The starting design is a 65-residue minibinder directed at a cystatin domain-containing protein from Fagaceae, the beech and oak family.

Target sequence: MKALNCFYLLSLLTLSLYATAMGGTGVFLDKGGWQPIRDVKDPFIQTLGWISVTQHNKRTGPPLSFVEVFKADIRKDKGTYYRVDLTAKDRLVSKKYQAIILELEEGLDLMSFTPLGR

Starting design: QRIPRKIARAFIKAWEASGDLEKYNQIDEVYVKAPEDKEEEILEKFFEALITGGGSFEDVLKEFQ

Predicted structure:
């Protein structure tokens, strides 16, 4: 947990500092716009997808099976918001969803989980 | 509700080590049915088992069935 934990805290801090530095221009972050995340396959981004599906499954049915996150965006606004587009199977049918997750000091909160249009 | 940071960190490490989607979906099946006061314990045990490897994951599955 030790070295990996520090590495991922640095990665999260770097992502936050990147978003904050972009906000220094006044174009991107001070107005609450979403910015694309390039490395969608980053384990942290995939974690957000799996957590979103798992939390959804705990609240509702029928249960979904997480497949992948294929698009993600970040927004800073009193904490860090992530917007992830993910594929999950409803029984045997792959469907797409969008989740919004808020990252705070205390942890991660699923704010919304909605079907994407077809 | 809120996923603690230590659980999120364990997920990331397990994903790097394995990335086995089938096992992650098996974890979800157990977690969804778990009582609220066991949720964190369940996630922590499963993700540590994924990191450990060998038969550890199957042993944890038996514990919660």
């Amino acid at each position: 947990m030790k070295a990996l934990n520090c590495f991922y805290l640095l990665s999260l801090l770097t992502l936050s500092l990147y978003a904050t530095a972009m906000g220094g221009t006044g174009v991107f972050l001070d107005k609450g716009g979403w910015q694309p995340i390039r490395d969608v396959k980053d384990p942290f981004i995939q974690t957000l997808g799996w957590i979103s599906v798992t939390q959804h499954n705990k609240r509702t049915g029928p249960p979904l099976s997480f497949v992948e996150v294929f698009k993600a965006d970040i927004r800073k606004d009193k904490g860090t918001y992530y917007r992830v587009d993910l594929t999950a199977k409803d029984r045997l049918v792959s469907k797409k969803y969008q989740a919004i997750i808020l990252e705070l000091e205390e942890g991660l909160d699923l704010m919304s989980f909605t079907p994407l249009g077809r | 509700q809120r996923i603690p940071r230590k659980i999120a960190r364990a997920f990331i490490k397990a994903w790097e080590a394995s990335g086995d989607l089938e096992k992650y979906n098996q974890i979800d099946e157990v977690y969804v049915k778990a009582p609220e006061d066991k949720e964190e314990e369940i996630l922590e045990k499963f993700f540590e088992a994924l990191i450990t490897g060998g038969g550890s994951f199957e042993d944890v599955l038996k514990e919660f069935q």

The binder's short opening strand pairs with the target's strand at Leu108. Its first two helices lie against a target helix running from Pro43 to Lys58, with several side chains gathered around the target's Trp50. The second helix also reaches the target's Ser65, Phe66 and Val67. All structures and binding effects described here are computed estimates that still await experimental testing. Each round makes changes to the binder and compares the result with the running best.

## Round 1: Y24L and E39H

The binder's Tyr24, in the second helix, rests against the target's Trp50 and hydrogen-bonds to it through the backbone. Glu39, in the third, forms a salt bridge with the target's Lys58. The variant is a far better predicted binder and becomes the running best.

Leu24 keeps the side-chain contact, while His39 only grazes Lys58. The binder's Ala14 and Trp15 now reach Trp50, and its Phe11 trades Thr47 for Thr54. The smaller leucine may let the first helix close around the tryptophan, although neither change is tested alone.

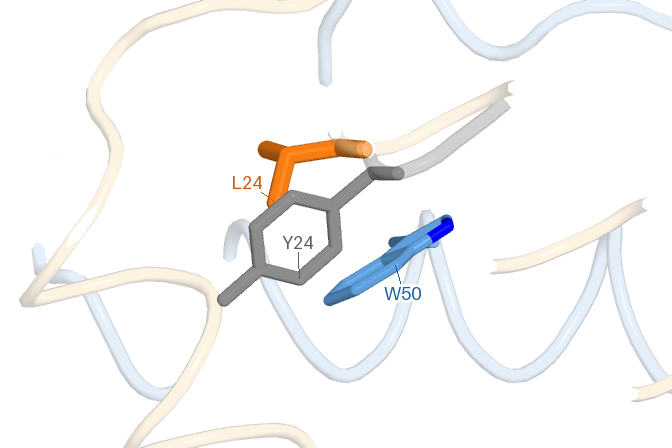
Y24L beside the target's Trp50, with the old side chain gray, the new one orange and target residues blue. Throughout, dashed lines are the polar contacts of just the one model drawn; only those that persist from model to model count as bonds in the text.

## Round 2: R5A and W15Y

In the binder's first helix, Arg5 forms a salt bridge with the target's Glu103 and hydrogen-bonds to the backbone of Leu104 and Glu105. Trp15 touches the target's Pro43, Gln46, Trp50 and Phe66. Predicted binding is improved, and both changes are kept.

Ala5 replaces the arginine's contacts with a backbone-to-backbone hydrogen bond to Glu106. Tyr15 gives up only Phe66, and the binder's Ile27 regains a contact with Trp50. The smaller ring may fit this crowded area more comfortably.

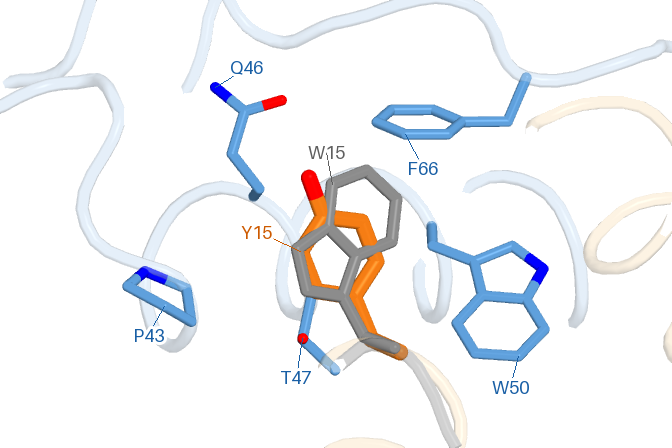
W15Y among the target's Pro43, Gln46, Thr47, Trp50 and Phe66.

## Round 3: R2H and N25E

The binder's Arg2 forms salt bridges with the target's Glu106 and Asp109. Asn25 touches the target's Ser65 and hydrogen-bonds to the Phe66 backbone. The variant ranks far lower and is dropped.

The binder settles differently. His2 hydrogen-bonds to Asp109 without either salt bridge, and Glu25 turns to Trp50. The binder's Phe11 loses Ile51 and Thr54, and its Ala14 loses Trp50. Glutamate may be pulling the core out of place, but the two effects cannot be separated.

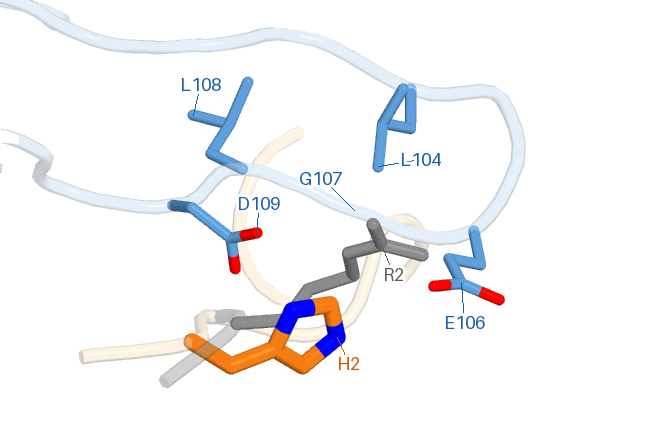
R2H near the target's Glu106, Gly107 and Asp109.

## Round 4: I3V, I12V, D28S and D37S

The binder's Ile3 touches the target's Gln55 and pairs with Leu108, while Ile12 meets Phe44 and Thr47. Asp28 hydrogen-bonds to the target's Thr54 and Asn57, and Asp37 has no lasting partner. This design ranks higher, and all four changes carry forward.

Val3 preserves its predecessor's contacts, Val12 keeps Thr47, and Ser37 stays out of the interface. Ser28 hydrogen-bonds to Trp50 and Thr54, and the binder's Leu21 and Asn25 pick up contacts with Phe66. A small hydroxyl side chain plausibly suits the space beside Trp50, though the credit belongs to the set.

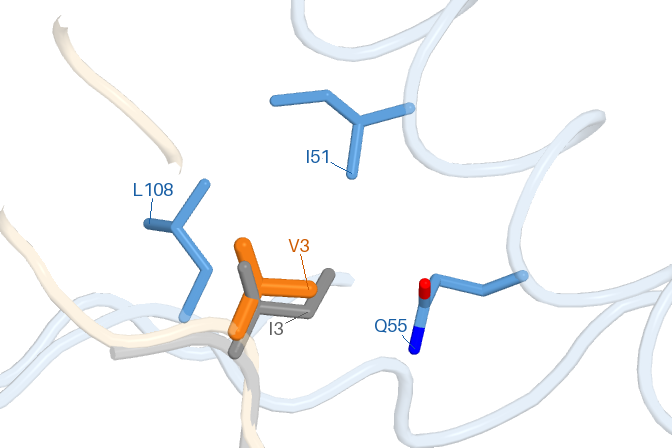
I3V beside the target's Ile51, Gln55 and Leu108.

## Round 5: V12S, A14V, Y15Q and S28I

The binder's Val12 touches the target's Thr47, while Ala14, Tyr15 and Ser28 all contact Trp50. Predicted binding is sharply reduced, and the changes are discarded.

No reliable binding arrangement emerges, so new contacts cannot be read. Removing an aromatic ring and a hydroxyl while enlarging two small neighbors of Trp50 probably disrupts the core.

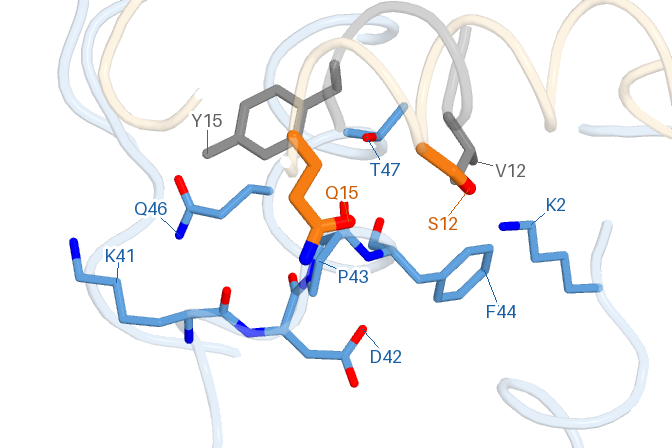
Y15Q and V12S laid onto the earlier design's pose, near the target's Pro43, Phe44, Gln46 and Thr47.

## Round 6: P4I, V12F, E16K and L24I

The binder's Pro4 brushes the target's Glu106 and Gly107. Val12 meets Thr47, Glu16 meets Pro43, and Leu24 lies against Trp50. The combination is predicted to be very harmful and is not kept.

Ile4, Lys16 and Ile24 roughly keep their partners, but Phe12 moves to Pro43 and Phe44, and the binder repositions. Its Ala5, Ala8 and Phe11 lose Glu106, Leu108 and Ile51, respectively. The bulky ring may lever the first helix away.

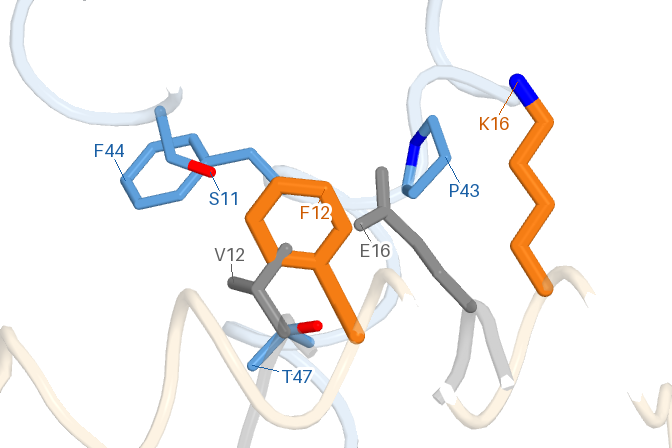
V12F and E16K near the target's Pro43, Phe44 and Thr47, with the old binder laid onto the new pose.

## Round 7: A5R and N25M

The binder's Ala5 makes a backbone hydrogen bond with the target's Glu106, and Asn25 contacts Ser65 and Phe66. Predicted binding is essentially unchanged, so the running best stands.

Arg5 recovers its original salt bridge and hydrogen bonds, while Met25 touches only Ser65. Either the gain and loss cancel, or neither set of polar contacts matters much.

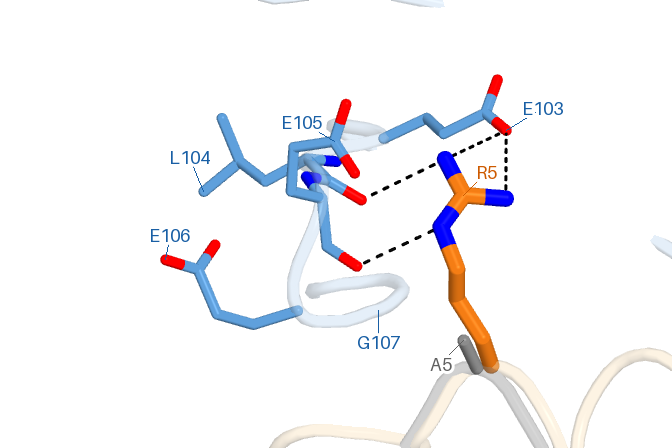
A5R alongside the target's Glu103 to Gly107.

## Round 8: V3I, I7Y, Y15F and L21I

The binder's Val3 touches the target's Gln55, and Ile7 has no regular partner. Tyr15 contacts the target's Pro43, Gln46 and Trp50, and Leu21 covers Phe66 and Val67. The result is far inferior by the score and is dropped.

Ile3 adds Ile51 and Tyr7 remains unengaged, but Phe15 loses Trp50 and Ile21 loses Val67. As in round 3, the binder's Phe11 and Ala14 lose contacts on the target helix. That loosening is a likely cause, since isoleucine at position 3 was present in earlier running bests.

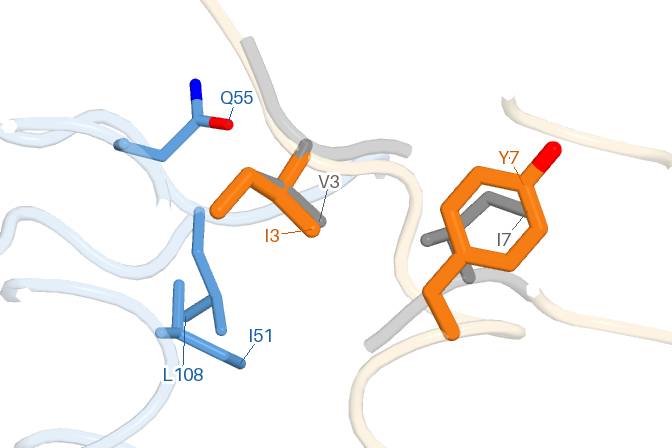
V3I and I7Y, with the target's Ile51, Gln55 and Leu108.

## Round 9: F11Q, Y15W, Q26K and S28Q

The binder's Phe11 spans the target's Trp50, Ile51 and Thr54. Tyr15 and Ser28 also contact Trp50, while Gln26 lies outside the interface. This is a much poorer predicted binder, and it is set aside.

Gln11 loses Thr54, Trp15 trades Pro43 for Thr47 and Phe66, Gln28 hydrogen-bonds to Thr54 and Asn57, and Lys26 finds no partner. The binder's Ala14 again leaves Trp50. A polar amide probably substitutes poorly for phenylalanine on this hydrophobic patch.

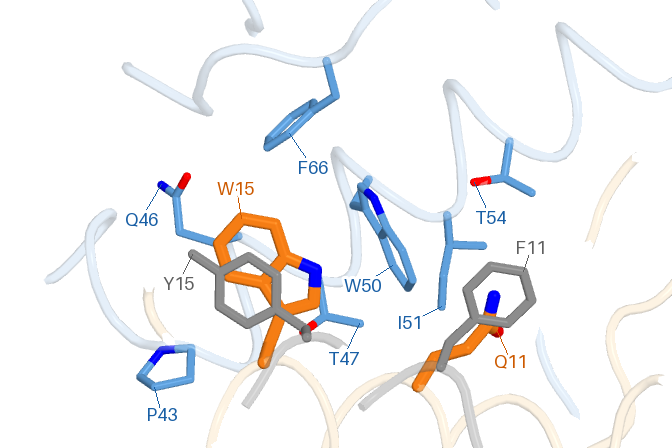
Y15W and F11Q around the target's Trp50, Ile51, Thr54 and Phe66.

## Round 10: P4R and R9W

The binder's Pro4 and Arg9 make only glancing contacts, the first with the target's Glu106 and Gly107 and the second with its Lys2. The pair ranks far lower and is not retained.

The variant cannot be placed with confidence, and such light contacts do not explain why. Proline may help shape the junction between the binder's strand and first helix.

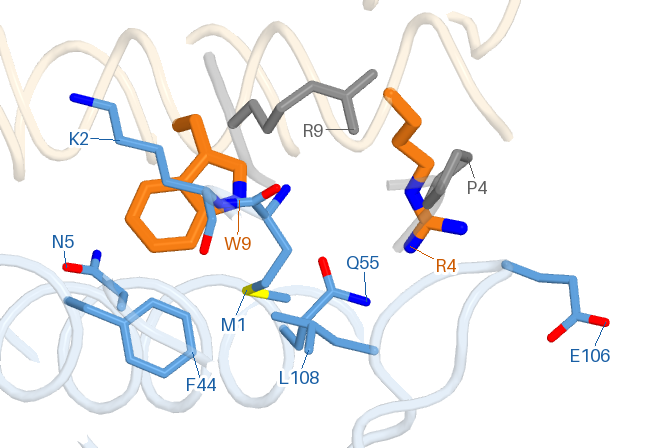
R9W and P4R laid onto the earlier design's pose, near the target's Lys2, Phe44, Glu106 and Leu108.

## Round 11: L21V and Y31F

The binder's Leu21 touches the target's Phe66 and Val67, and Tyr31 rests on Thr54. The changes are predicted to be harmless, but the running best stays.

Val21 only skims its partners, and Phe31 keeps Thr54. The tyrosine hydroxyl appears dispensable.

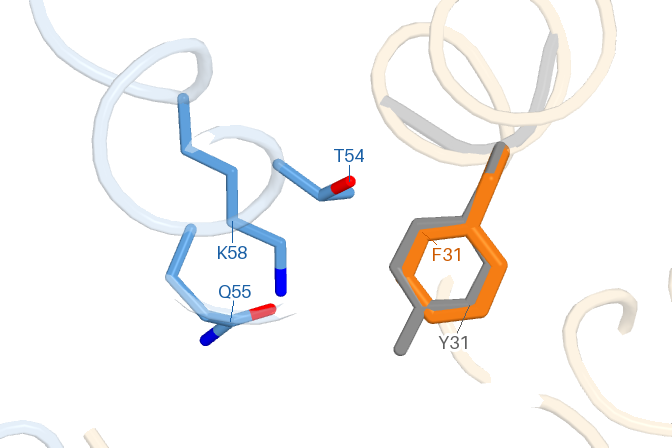
Y31F near the target's Thr54, Gln55 and Lys58.

## Round 12: L21V and V32W

The binder's Leu21, beside the target's Phe66 and Val67, is again shortened. Val32 contacts the target's Thr54, Asn57 and Lys58. The variant ranks about level and is not adopted.

Val21 holds both partners, and Trp32 extends to Pro63. This edge apparently has room for bulk without rewarding it.

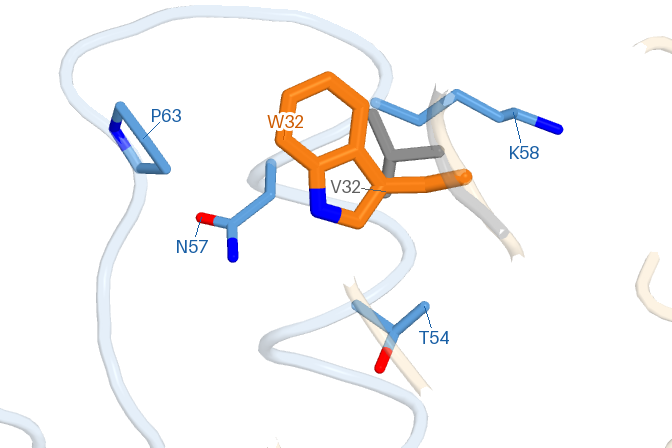
V32W beside the target's Thr54, Asn57, Lys58 and Pro63.

## Round 13: R2W and E16D

The binder's Arg2 lies along the target's Glu106, Gly107 and Asp109, forming a salt bridge with the last. Glu16 touches Pro43. Predicted binding is about the same, leaving the running best in place.

Trp2 adds Leu104 and Leu108, the binder's Gln1 gains hydrogen bonds to Gln55 and Leu110, and Asp16 hardly reaches Pro43. Broader contact along the strand may compensate for the lost salt bridge.

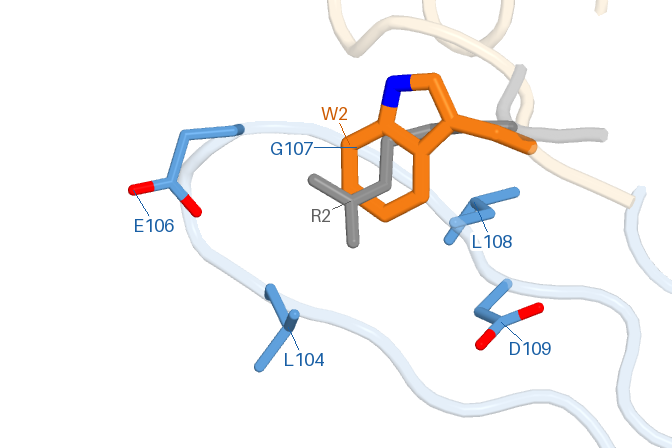
R2W against the target's Leu104 and Glu106 to Asp109.

## Round 14: I7H, S18A, L21V and I42V

Of these binder residues, only Leu21 consistently touches the target, at Phe66 and Val67. The variant is about equal by the score and is not carried forward.

Val21 keeps both contacts, the binder's Leu24 also reaches Phe66, and the other three stay off the interface. Valine seems sufficient at position 21.

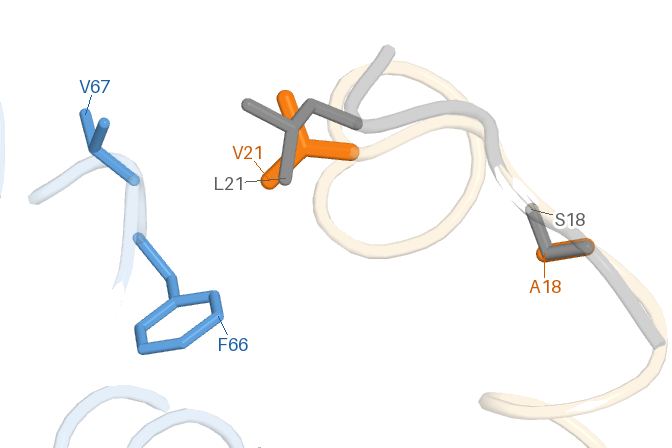
L21V and S18A, with the target's Phe66 and Val67.

## Round 15: E16F, L21H, L24V and Y31E

The binder's Glu16, Leu21, Leu24 and Tyr31 contact the target's Pro43, Phe66, Trp50 and Thr54, respectively. Predicted binding is greatly reduced, and the set is discarded.

No dependable complex is modelled. Making two hydrophobic contacts polar while shortening a third plausibly undermines the second helix's fit.

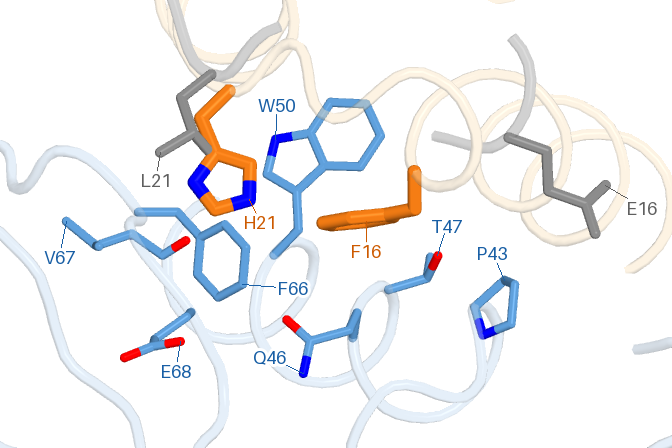
E16F and L21H laid onto the earlier design's pose, near the target's Pro43, Phe66 and Val67.

## Round 16: E16D and S28N

The binder's Glu16 touches the target's Pro43, and Ser28 hydrogen-bonds to Trp50 and Thr54. The variant is a poorer predicted binder and is dropped.

Asp16 again grazes Pro43. Asn28 bonds to Thr54 and Asn57, as the original aspartate did, and the binder's Leu21 and Asn25 lose their side-chain packing with Phe66. Because E16D was tolerated alongside R2W, losing serine is the likelier cause.

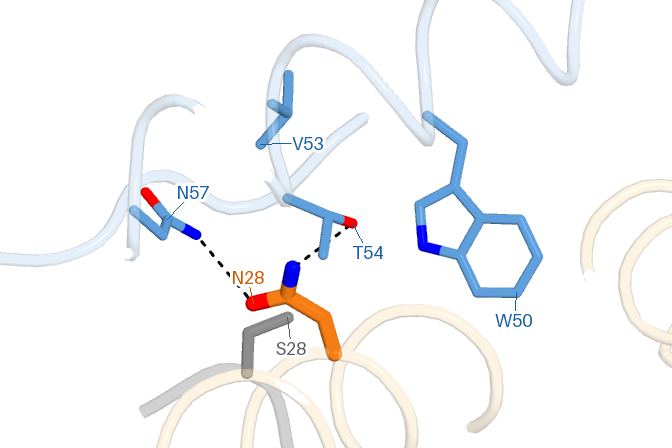
S28N among the target's Trp50, Val53, Thr54 and Asn57.

## Round 17: V3F and E16I

The binder's Val3 touches the target's Gln55 and pairs with Leu108, while Glu16 meets Pro43. The changes are predicted to be strongly harmful and are not kept.

Ile16 retains Pro43. Phe3 reaches inward to Trp50 and Ile51, and the binder's Ser28 loses its hydrogen bond to Trp50. The ring may crowd the core despite adding contacts.

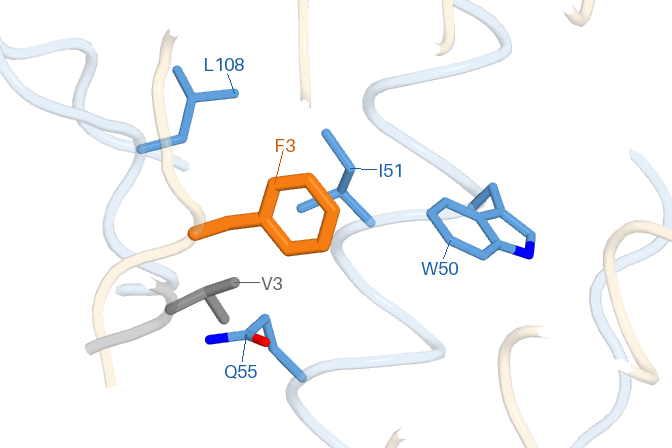
V3F near the target's Trp50, Ile51, Gln55 and Leu108.

## Round 18: Y15R and N25E

The binder's Tyr15 contacts the target's Pro43, Gln46 and Trp50, and Asn25 hydrogen-bonds to the Phe66 backbone. The variant ranks far lower and is set aside.

Its placement is too uncertain to give contacts. Both changes put charge near aromatic target residues, and glutamate cannot donate asparagine's hydrogen bond, although methionine's tolerance in round 7 points more to charge than to that bond.

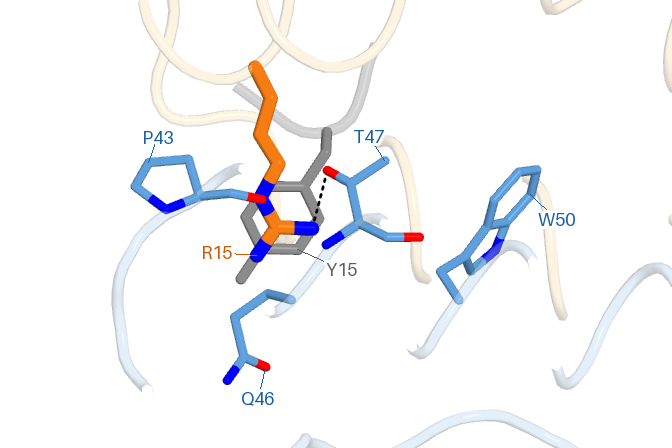
Y15R near the target's Pro43, Gln46, Thr47 and Trp50.

## The final design and what the target favors

The overall best comes from round 4 and carries I3V, R5A, I12V, W15Y, Y24L, D28S, D37S and E39H. It is a far better predicted binder than the start, with a confidently modelled interface.

Final design: QRVPAKIARAFVKAYEASGDLEKLNQISEVYVKAPESKHEEILEKFFEALITGGGSFEDVLKEFQ

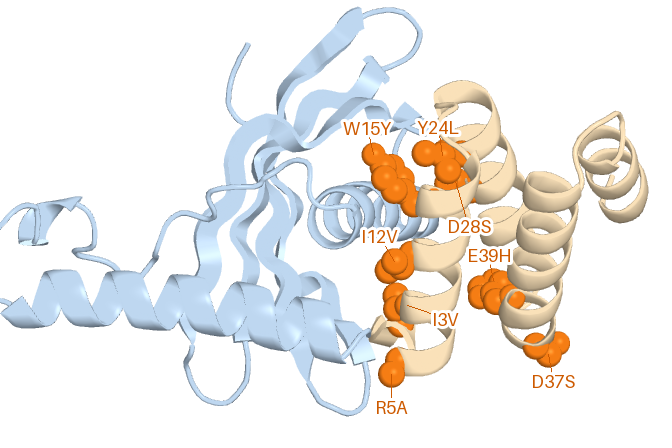
The final complex, with the target pale blue, the binder pale orange and side chains that differ from the start as orange spheres.

The predictions favor a close, uncharged enclosure of the target's Trp50. On the binder, this means aromatic Phe11 and Tyr15, small Ala14, aliphatic Leu24 and Ile27, and Ser28 hydrogen-bonding to the target's Trp50 and Thr54. Compact aliphatic residues suit position 3, where the backbone pairs with the target's Leu108, and position 12, beside its Thr47. Near the target's Phe66, leucine or valine serves at position 21 and an uncharged residue at 25.

The edges appear more forgiving, accepting arginine or tryptophan at binder position 2, alanine or arginine at 5, either phenylalanine or tyrosine at 31, and valine or tryptophan at 32. Extra salt bridges or peripheral contacts bring no clear predicted gain. Although changes were always tested in groups, the predictions argue against large rings at 3 or 12, glutamine at 11, glutamine or arginine at 15, glutamate at 25, anything larger than serine at 28, and replacing Pro4.